Engineer: The target is an IclR family transcriptional regulator from Streptomyces: MELSACVRHVCVGDLQPGFAAVFGKALLAALPEDEVRGILRRAGTPAVTSHTIDDPEELVRHLREIARRGYAIDDEENELATRCIGATVYDYRNTPIGGISISSMAFELDEQRVRVLAPLVVGAAREISQALGHR

The starting design is an antibody Fv: VH: EVQLVESGGGLVQPGGSLRLSCAASGFTLSNYWMHWVRQAPGKGLEWLGEINPRRGSTDYADSVKGRFTISADTSKNTAYLQMNSLRAEDTAVYYCARSDGFVGTRGMDYWGQGTLVTVSS VL: DIQMTQSPSSLSASVGDRVTITCRASQDVDDYLAWYQQKPGKAPKLLIYSADNLQSGVPSRFSGSGSGTDFTLTISSLQPEDFATYYCQQLNDLPLTFGQGTKVEIK

Computed backbone of the complex, before any changes:
């Protein structure tokens, strides 16, 4: 199992194959819904989600769920047999500026392990954001 | 200090409308989930709906869906509950409350004092 | 909707007693469960979040336990100021339903 931290923004124009990555979903869940719809209209849905969510409005509903729970899951969307948990980091302006994640083989990071580890990933994102002045 | 203050309650006739305000201080409204909860006299708590002002998203309980609208004005740091087509069973104390912006599944850590709405002929 | 059922509906206890209140969800709510205290004429106050985490400023005599469908709020040594009505709330699925409440009376 690996812990990753990213200080780089995933910008709207930079949503390439990594768009389905856990940072991309966590970032989109932190944005106004109208802005997300604009991004999806221009860039499409394939880079944001698994091959089972093609409908932009269904993806927006999925992002609402991410926003409520505080974390995103990349469930083998980028690479088979890999699972990631990610959460958004905010700065003092309350701007999403990056994220923190853990990743592992899907068989090691099963549903039970996600329940245990997701709160820790979100907690770390909160602590980093608070250190950056987010309130 | 974190503070929420509801206002706008009062007496209204069935079928009428009323708008409640929830003025927030000590925190930035758009960084939190905001909720409306009511309590009829002598009864328990009923969750009515929520808004995430950053995302611009709302959700409602079925009992008020279509009649009530939650909104927020981030420039005034204030949330609102627009209540239309009021019925006698809407008589209650109405609270606004916030929940954590990172984990919306945590409980509501700050509540306002409540404002009474009475729907009666 | 997920129904939350509290037991008992009311109870009387003496200062110093251990008090236990239960909350049962009609379906699995993981640990997304909060407990509130409400005194007459006042707004609810958050006591416990995520089933077993004590909210800041809440006395350590309060504790929560459980996961899934069965949850418990415990007051280890009841104090006079603990006279109140207690509510659980699930935050797993919309709508975010409350239990019907448990009134604790102190003799």
């Amino acid at each position: 199992m690996e812990l990753s931290a990213c200080v780089r923004h995933v910008c709207v124009g930079d949503l390439q194959p990594g768009f389905a990555a856990v940072f991309g979903k966590a970032l989109l869940a932190a944005l106004p819904e109208d802005e997300v719809r604009g991004i999806l209209r221009r860039a499409g849905t394939p880079a944001v989600t698994s091959h089972t969510i093609d409908d932009p409005e269904e993806l927006v509903r999925h992002l609402r769920e991410i926003a409520r729970r505080g974390y995103a899951i990349d469930d083998e969307e980028n690479e088979l047999a890999t699972r990631c948990i990610g959460a958004t980091v905010y700065d003092y302006r309350n701007t999403p500026i990056g994220g923190i994640s853990i990743s592992s083989m899907a068989f090691e990071l099963d549903e039970q392990r996600v329940r245990v580890l997701a709160p820790l990933v979100v907690g770390a994102a909160r602590e980093i954001s608070q250190a950056l002045g987010h309130r | 200090e974190v503070q929420l203050v509801e206002s706008g309650g009062g007496l209204v006739q069935p079928g009428g409308s009323l708008r409640l305000s929830c003025a927030a201080s000590g925190f930035t409204l758009s960084n939190y989930w905001m909720h409306w909860v009511r309590q009829a006299p002598g009864k328990g708590l009923e969750w009515l709906g929520e808004i995430n002002p950053r995302r611009g998203s709302t959700d409602y309980a079925d009992s008020v869906k279509g009649r009530f609208t939650i909104s927020a004005d981030t420039s005034k740091n204030t949330a609102y509950l627009q209540m239309n087509s009021l019925r006698a069973e809407d008589t209650a104390v109405y609270y606004c409350a916030r929940s954590d912006g990172f984990v919306g599944t945590r409980g509501m850590d700050y509540w306002g004092q409540g404002t009474l709405v009475t729907v009666s002929s | 909707d997920i129904q939350m059922t509290q037991s008992p509906s009311s109870l009387s206890a003496s200062v110093g007693d251990r008090v236990t209140i239960t909350c049962r969800a009609s379906q699995d709510v993981d640990d997304y469960l909060a407990w509130y205290q409400q005194k007459p004429g006042k707004a609810p106050k958050l006591l416990i979040y995520s089933a077993d985490n004590l909210q800041s400023g809440v006395p350590s005599r309060f504790s929560g336990s459980g996961s899934g469908t069965d949850f418990t709020l415990t007051i280890s040594s009841l104090q006079p100021e603990d006279f109140a009505t207690y509510y659980c709330q699930q935050l797993n699925d919309l709508p975010l339903t409350f239990g019907q409440g448990t009134k604790v009376e102190i003799k």

How does it sit?

Analyst: All structures and binding changes here come from computation, not measurement. Numbering is sequential along each chain; antibody residues are marked VH or VL, and the rest are the target's.

CDR-H3 lies between the helix carrying Arg68 and Arg69 and the helix carrying Val122 and Arg126, reaching Tyr90 on a strand. CDR-H2 meets Ala30, Glu33 and Tyr90, and CDR-H1 touches Asn94, Ala67 and Arg68. VH Glu50, VH Asp59, VH Asp100 and VL Asp30 form salt bridges with target arginines.

Engineer: In CDR-H1, VH Asn31 hydrogen-bonds to Asn94 and rests against His134. VH Ser57 grazes Glu33 and Arg64, and VL Asp30 pairs with Arg115. Does VH Asn31Leu + VH Ser57Arg + VL Asp30Glu reduce predicted binding?

Analyst: Yes, greatly, and no reliable pose emerges. Leucine's side chain cannot hydrogen-bond, and the new arginine may repel Arg64, but the effects cannot be separated.

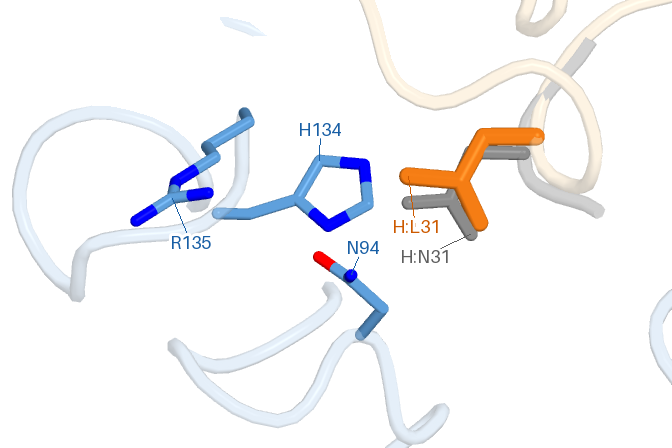
VH Asn31Leu near Asn94, His134 and Arg135, with the old side chain gray, the new one orange and target residues blue. In every panel, a dashed line is a polar contact in that particular model; a bond that most other predictions lack is treated as absent in the text.

Engineer: VH Tyr32 brushes Arg135, and VH Asp100 in CDR-H3 pairs with Arg126. Does VH Tyr32Val + VH Asp100Ile bring stronger predicted binding than the parent sequence?

Analyst: No, it weakens sharply, with no dependable pose. Isoleucine cannot balance Arg126's charge, which may contribute.

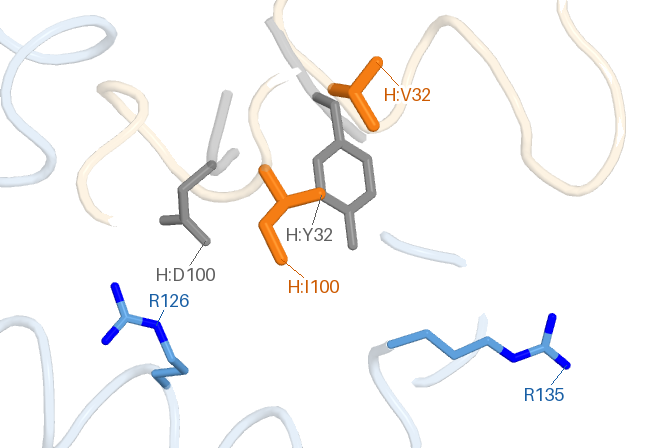
VH Asp100Ile and VH Tyr32Val near Arg126 and Arg135.

Engineer: VH Trp33 lies against Ala67 and Arg68. VH Thr105 contacts Arg68 and Arg69, with a backbone hydrogen bond to Arg68. Up, down or flat: how does VH Trp33Asp + VH Thr105Gln affect modelled binding?

Analyst: Far down, and the placement is uncertain. Aspartate complements arginine in charge, but probably cannot replace a broad ring as a packing surface. Glutamine could also disturb CDR-H3.

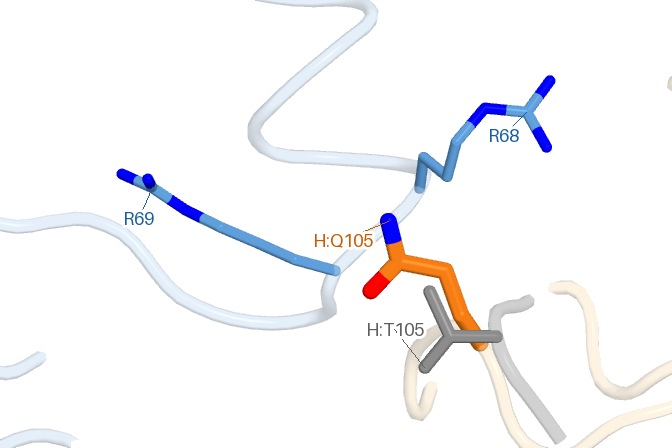
VH Thr105Gln beside Arg68 and Arg69.

Engineer: VH Phe102 nestles among Tyr90, Arg126, Ser129 and His134. VL Asp30 pairs with Arg115, and VL Tyr32 hydrogen-bonds to Arg69. Does VH Phe102Gly + VL Asp30Lys + VL Tyr32Arg give better predicted affinity?

Analyst: No, much poorer, without a credible pose. Glycine would leave that pocket empty, while the new positive charges would face arginines.

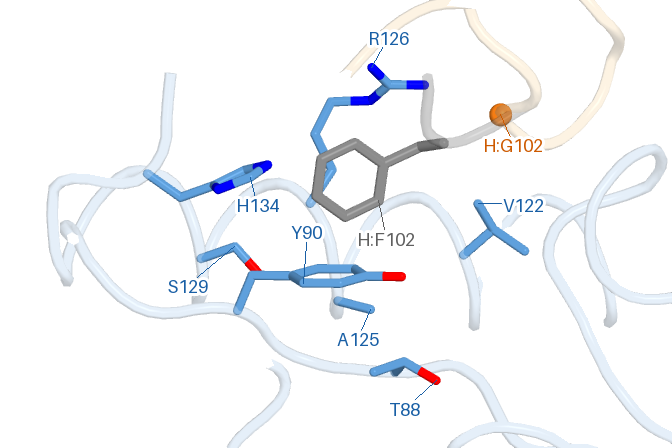
VH Phe102Gly laid onto the parent pose, near Tyr90, Arg126, Ser129 and His134.

Engineer: Again, VH Trp33 covers Ala67 and Arg68, and VH Phe102 sits by Tyr90 and Arg126. Does VH Trp33Phe + VH Phe102Gln reduce predicted binding?

Analyst: No, it increases it, and this becomes the parent sequence. VH Phe33 still lies on Arg68. VH Gln102 keeps contact with Tyr90 and Arg126 and hydrogen-bonds to the Thr88 backbone. VH Arg55 gains contacts with Leu28, Ala29 and Leu63 but leaves Ala67, and VH Thr105 loses its backbone bond. Glutamine's reach to the strand may help, though neither substitution is tested alone.

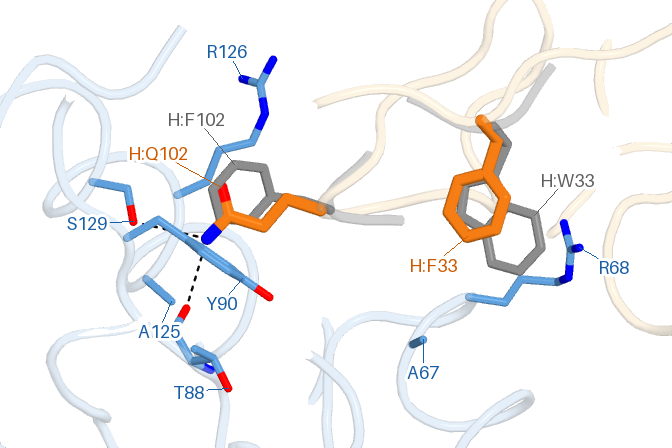
VH Phe102Gln and VH Trp33Phe with Ala67, Arg68, Thr88, Tyr90 and Arg126.

Engineer: In CDR-H2, VH Arg54 lies against Ala30 and Tyr90 and hydrogen-bonds to Asn94. VH Tyr32 skims Arg135, and VL Leu96 skims Arg68. Does VH Tyr32Leu + VH Arg54Lys + VL Leu96Met bring stronger predicted binding?

Analyst: No, it is far weaker, and the model settles on no pose. Lysine keeps the charge, so arginine's flat, hydrogen-bonding tip may matter, unless the other substitutions are responsible.

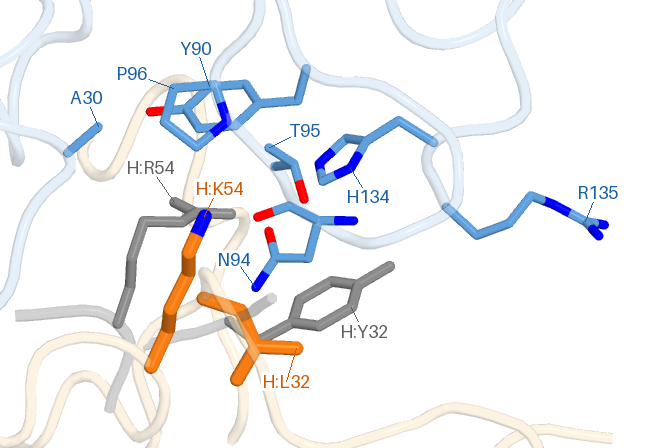
VH Arg54Lys and VH Tyr32Leu laid onto the parent pose, near Ala30, Tyr90, Asn94 and Arg135.

Engineer: VH Asn52 just reaches Ala67, while VH Arg54 spans Ala30, Tyr90 and Asn94. Up, down or flat for VH Asn52Pro + VH Arg54Ile?

Analyst: Steeply down in the prediction, with no trustworthy pose. Isoleucine lacks arginine's length and polar tip, and proline may reshape CDR-H2.

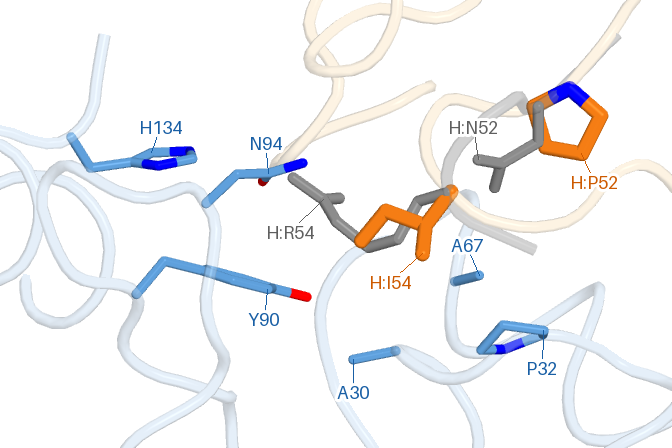
VH Arg54Ile and VH Asn52Pro laid onto the parent pose, near Ala30, Ala67, Tyr90 and Asn94.

Engineer: VH Tyr32 brushes Arg135, VH Arg54 bonds to Asn94 beside Tyr90, and VL Asp30 lies against Arg115 in a salt bridge. Does VH Tyr32Asp + VH Arg54Phe + VL Asp30Thr give better predicted affinity?

Analyst: No, far poorer, and the pose is unresolved. Phenylalanine could pack against Tyr90 but cannot supply the hydrogen bond, and threonine gives up the salt bridge. Either could contribute.

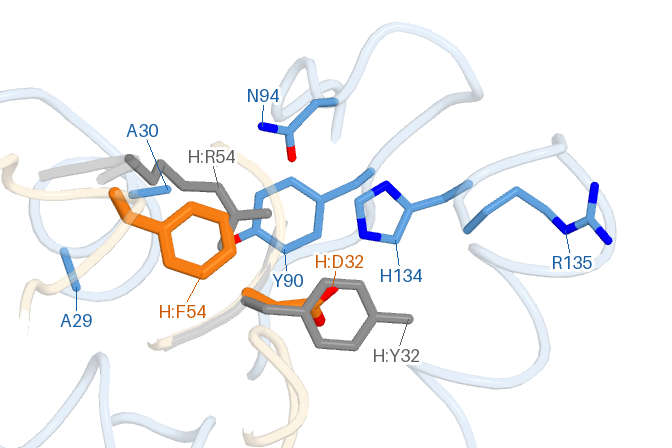
VH Arg54Phe and VH Tyr32Asp laid onto the parent pose, near Ala30, Tyr90, Asn94 and Arg135.

Engineer: VH Ser30 and VH Arg54 both hydrogen-bond to Asn94. VH Arg55 pairs with Glu33 and bonds to the backbone of Leu28 and Ala29. Does VH Ser30His + VH Arg54Ala + VH Arg55His reduce predicted binding?

Analyst: Yes, severely, leaving no convincing pose. Alanine and a mostly neutral histidine are probably too short to rebuild the arginines' network.

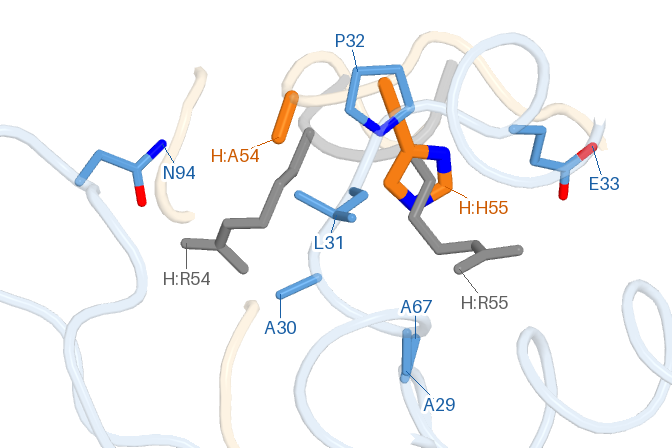
VH Arg55His and VH Arg54Ala laid onto the parent pose, near Ala29, Ala30, Glu33 and Asn94.

Engineer: VH Gln102 touches Thr88, Tyr90 and Arg126, VH Val103 rests on Val122, and VL Asn92 now has no steady contact. Does VH Gln102Trp + VH Val103Met + VL Asn92Asp bring stronger predicted binding?

Analyst: Yes, stronger binding is predicted, and this is the new parent sequence. VH Trp102 spreads across Tyr90, Val122, Ala125, Arg126 and Ser129. VH Met103 reaches Tyr71, Pro119 and Val122, and the VL Asp92 backbone bonds to Arg68. Fuller packing along the helix plausibly outweighs losing the Thr88 bond and VH Asn31's contacts, though the credit cannot be divided.

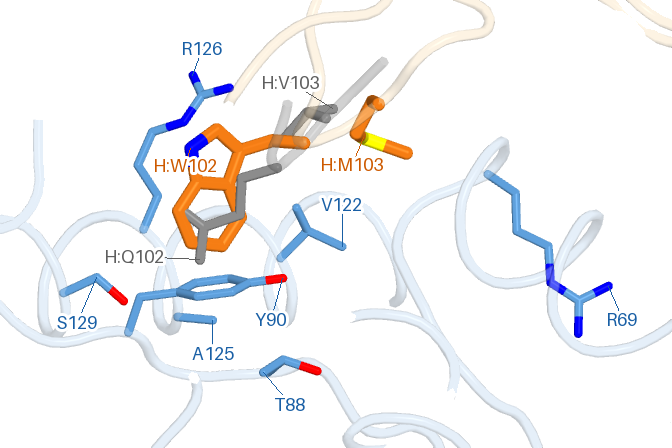
VH Gln102Trp and VH Val103Met with Tyr90, Val122, Ala125, Arg126 and Ser129.

Engineer: VH Ser30 now lacks a steady partner, VH Phe33 lies on Ala67 and Arg68, and VH Gly104 bonds backbone to backbone with Arg68. Up, down or flat for VH Ser30Phe + VH Phe33Trp + VH Gly104Arg?

Analyst: Up in the model, so it becomes the parent sequence. VH Arg104 keeps the backbone bond and packs against Arg68 despite their like charges. VH Trp33 covers the same residues as the phenylalanine, and VH Phe30 only grazes Asn94. VH Asn31 regains Asn94 and His134, while VH Arg55 loses some contacts. The extra packing on Arg68 may help, but the contacts give no single explanation.

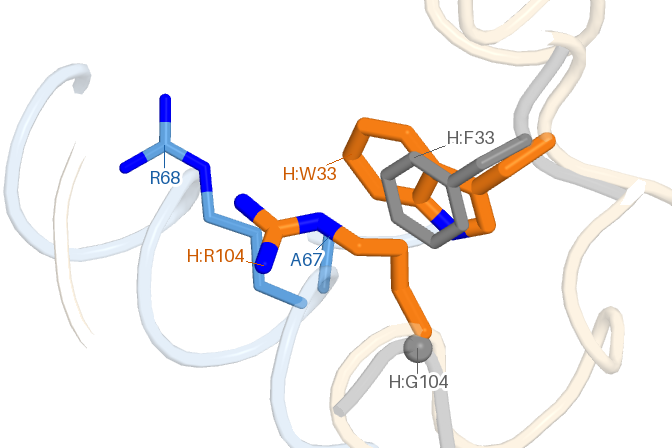
VH Phe33Trp and VH Gly104Arg beside Ala67 and Arg68.

Engineer: VH Asn31 touches Asn94, His134 and the Arg135 backbone. VH Arg54 lies on Ala30 and Tyr90 and bonds to the Asn94 backbone. Does VH Asn31Ser + VH Arg54Leu give better predicted affinity?

Analyst: No, much poorer, and the antibody docks differently. VH Ser31 moves to Arg115, and VH Leu54 to Tyr71, Pro119 and Val122. The original residues may help fix the orientation through Asn94.

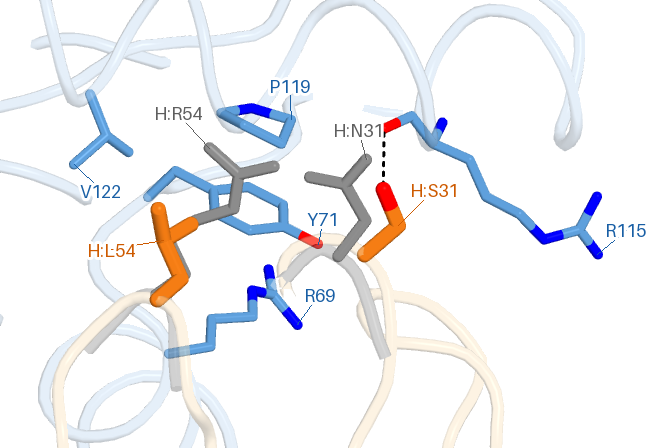
VH Arg54Leu and VH Asn31Ser near Tyr71, Arg115, Pro119 and Val122, with the parent laid onto the new pose.

Engineer: VH Asp59 forms a salt bridge with Arg68. VL Asp31 brushes Arg115, and VL Tyr32 now only skims Arg69 and Tyr71. Does VH Asp59Ser + VL Asp31Ser + VL Tyr32Met reduce predicted binding?

Analyst: Yes, it reduces it. None of the new residues holds a steady contact, and VL Leu94 comes off Arg68. Removing acids from beside these arginines is a likely cost.

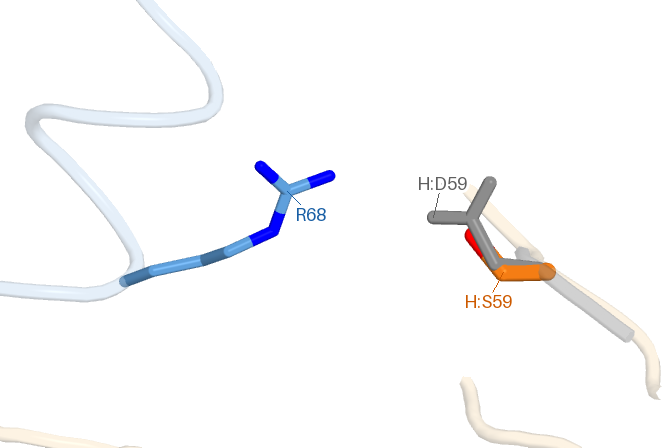
VH Asp59Ser beside Arg68.

Engineer: VH Arg54 bonds to Asn94, VH Arg55 pairs with Glu33, and VH Asp100 with Arg126. Does VH Arg54Gln + VH Arg55His + VH Asp100Glu bring stronger predicted binding?

Analyst: No, it falls heavily, with no reliable pose. Glutamate preserves the charge facing Arg126, so suspicion falls mainly on the lost arginines, though its extra length could matter too.

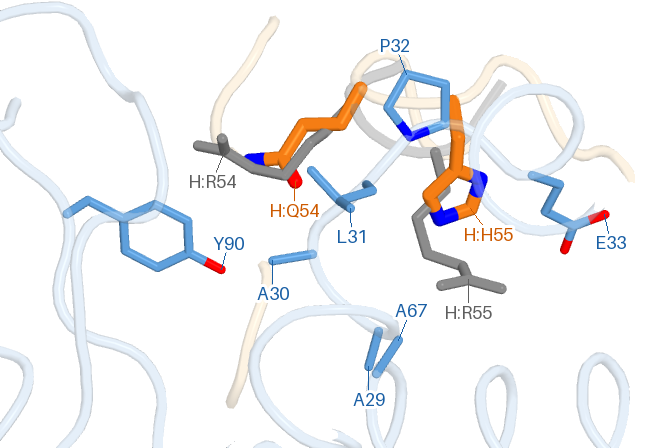
VH Arg55His and VH Arg54Gln laid onto the parent pose, near Ala29, Ala30, Glu33 and Tyr90.

Engineer: VH Ser57 grazes Glu33, and VH Met103 sits against Arg69, Pro119 and Val122. Up, down or flat for VH Ser57Asn + VH Met103Gln?

Analyst: Down, as modelled. VH Asn57 packs against Glu33, but VH Gln103 retains only Val122. VH Trp102 gains Gly70 and His134 and leaves Ala125. A polar amide probably suits the Pro119 and Val122 patch less well than methionine does.

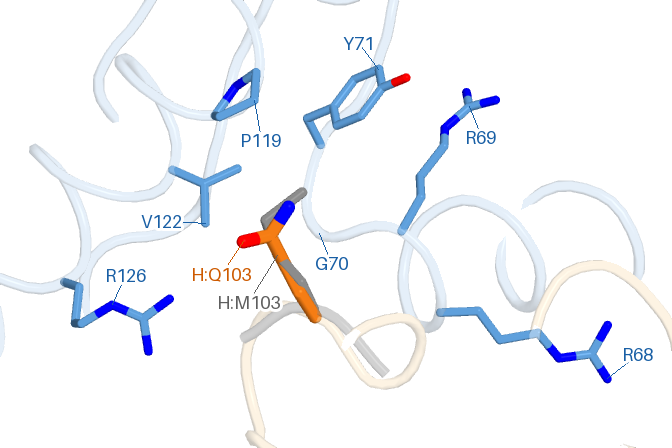
VH Met103Gln near Arg69, Pro119 and Val122.

Engineer: VH Ser57 is at the edge of Glu33. VH Thr105 bonds to the Arg68 backbone and rests on Arg69, and VL Leu94 lies against Arg68. Does VH Ser57Lys + VH Thr105Ser + VL Leu94Ala give better predicted affinity?

Analyst: No, far poorer, and no pose is dependable. Serine and alanine trim away carbon that packs against the arginines, which may matter, as may the added lysine.

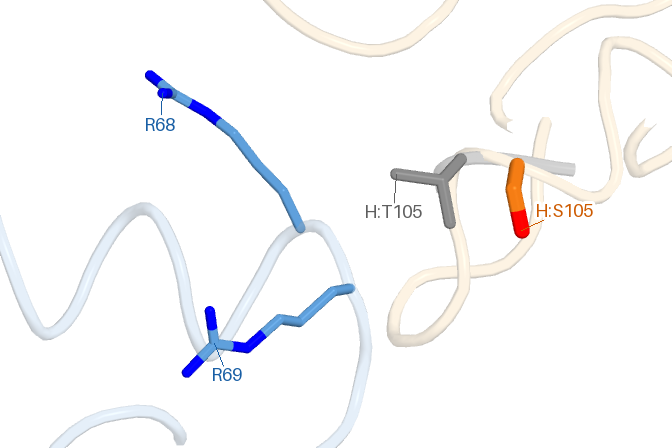
VH Thr105Ser laid onto the parent pose, beside Arg68 and Arg69.

Engineer: Which design is best overall?

Analyst: The one carrying VH Ser30Phe + VH Phe102Trp + VH Val103Met + VH Gly104Arg + VL Asn92Asp, with VH Trp33 restored. It is predicted to bind far better than the start, with a confidently modelled interface.

Its sequence is: VH: EVQLVESGGGLVQPGGSLRLSCAASGFTLFNYWMHWVRQAPGKGLEWLGEINPRRGSTDYADSVKGRFTISADTSKNTAYLQMNSLRAEDTAVYYCARSDGWMRTRGMDYWGQGTLVTVSS VL: DIQMTQSPSSLSASVGDRVTITCRASQDVDDYLAWYQQKPGKAPKLLIYSADNLQSGVPSRFSGSGSGTDFTLTISSLQPEDFATYYCQQLDDLPLTFGQGTKVEIK

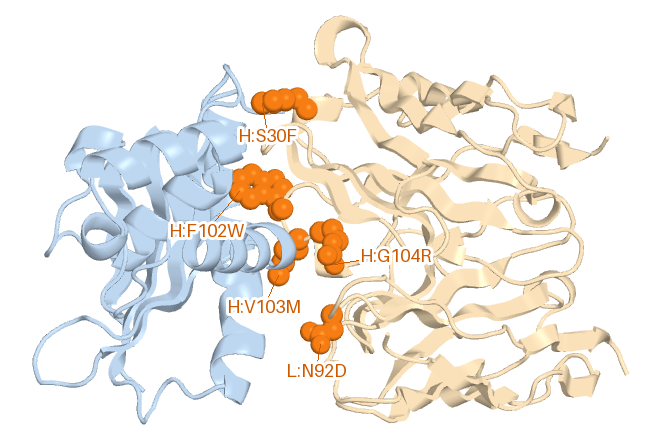
The final complex, with the target pale blue, the antibody pale orange and side chains differing from the start as orange spheres.

Engineer: What does this target want from a binder?

Analyst: The predictions favor a CDR-H3 that fills the space between Tyr90 and the Val122 helix: tryptophan at VH 102, although glutamine is accommodated, and methionine at VH 103. Around Arg68 and Arg69 they favor packing from an aromatic at VH 33, VH Arg104, VH Thr105 and VL Leu94. VH Asp59 and VH Asp100 supply acids for Arg68 and Arg126. VH Arg54 and VH Asn31 hold Asn94, while VH Arg55 pairs with Glu33.

They disfavor replacing either CDR-H2 arginine, emptying VH 102, making VH 103 polar or stripping acids from beside the target's arginines. Every design replacing VH Arg54 fares far worse in the model, but substitutions always come in groups, so each position's role remains an inference.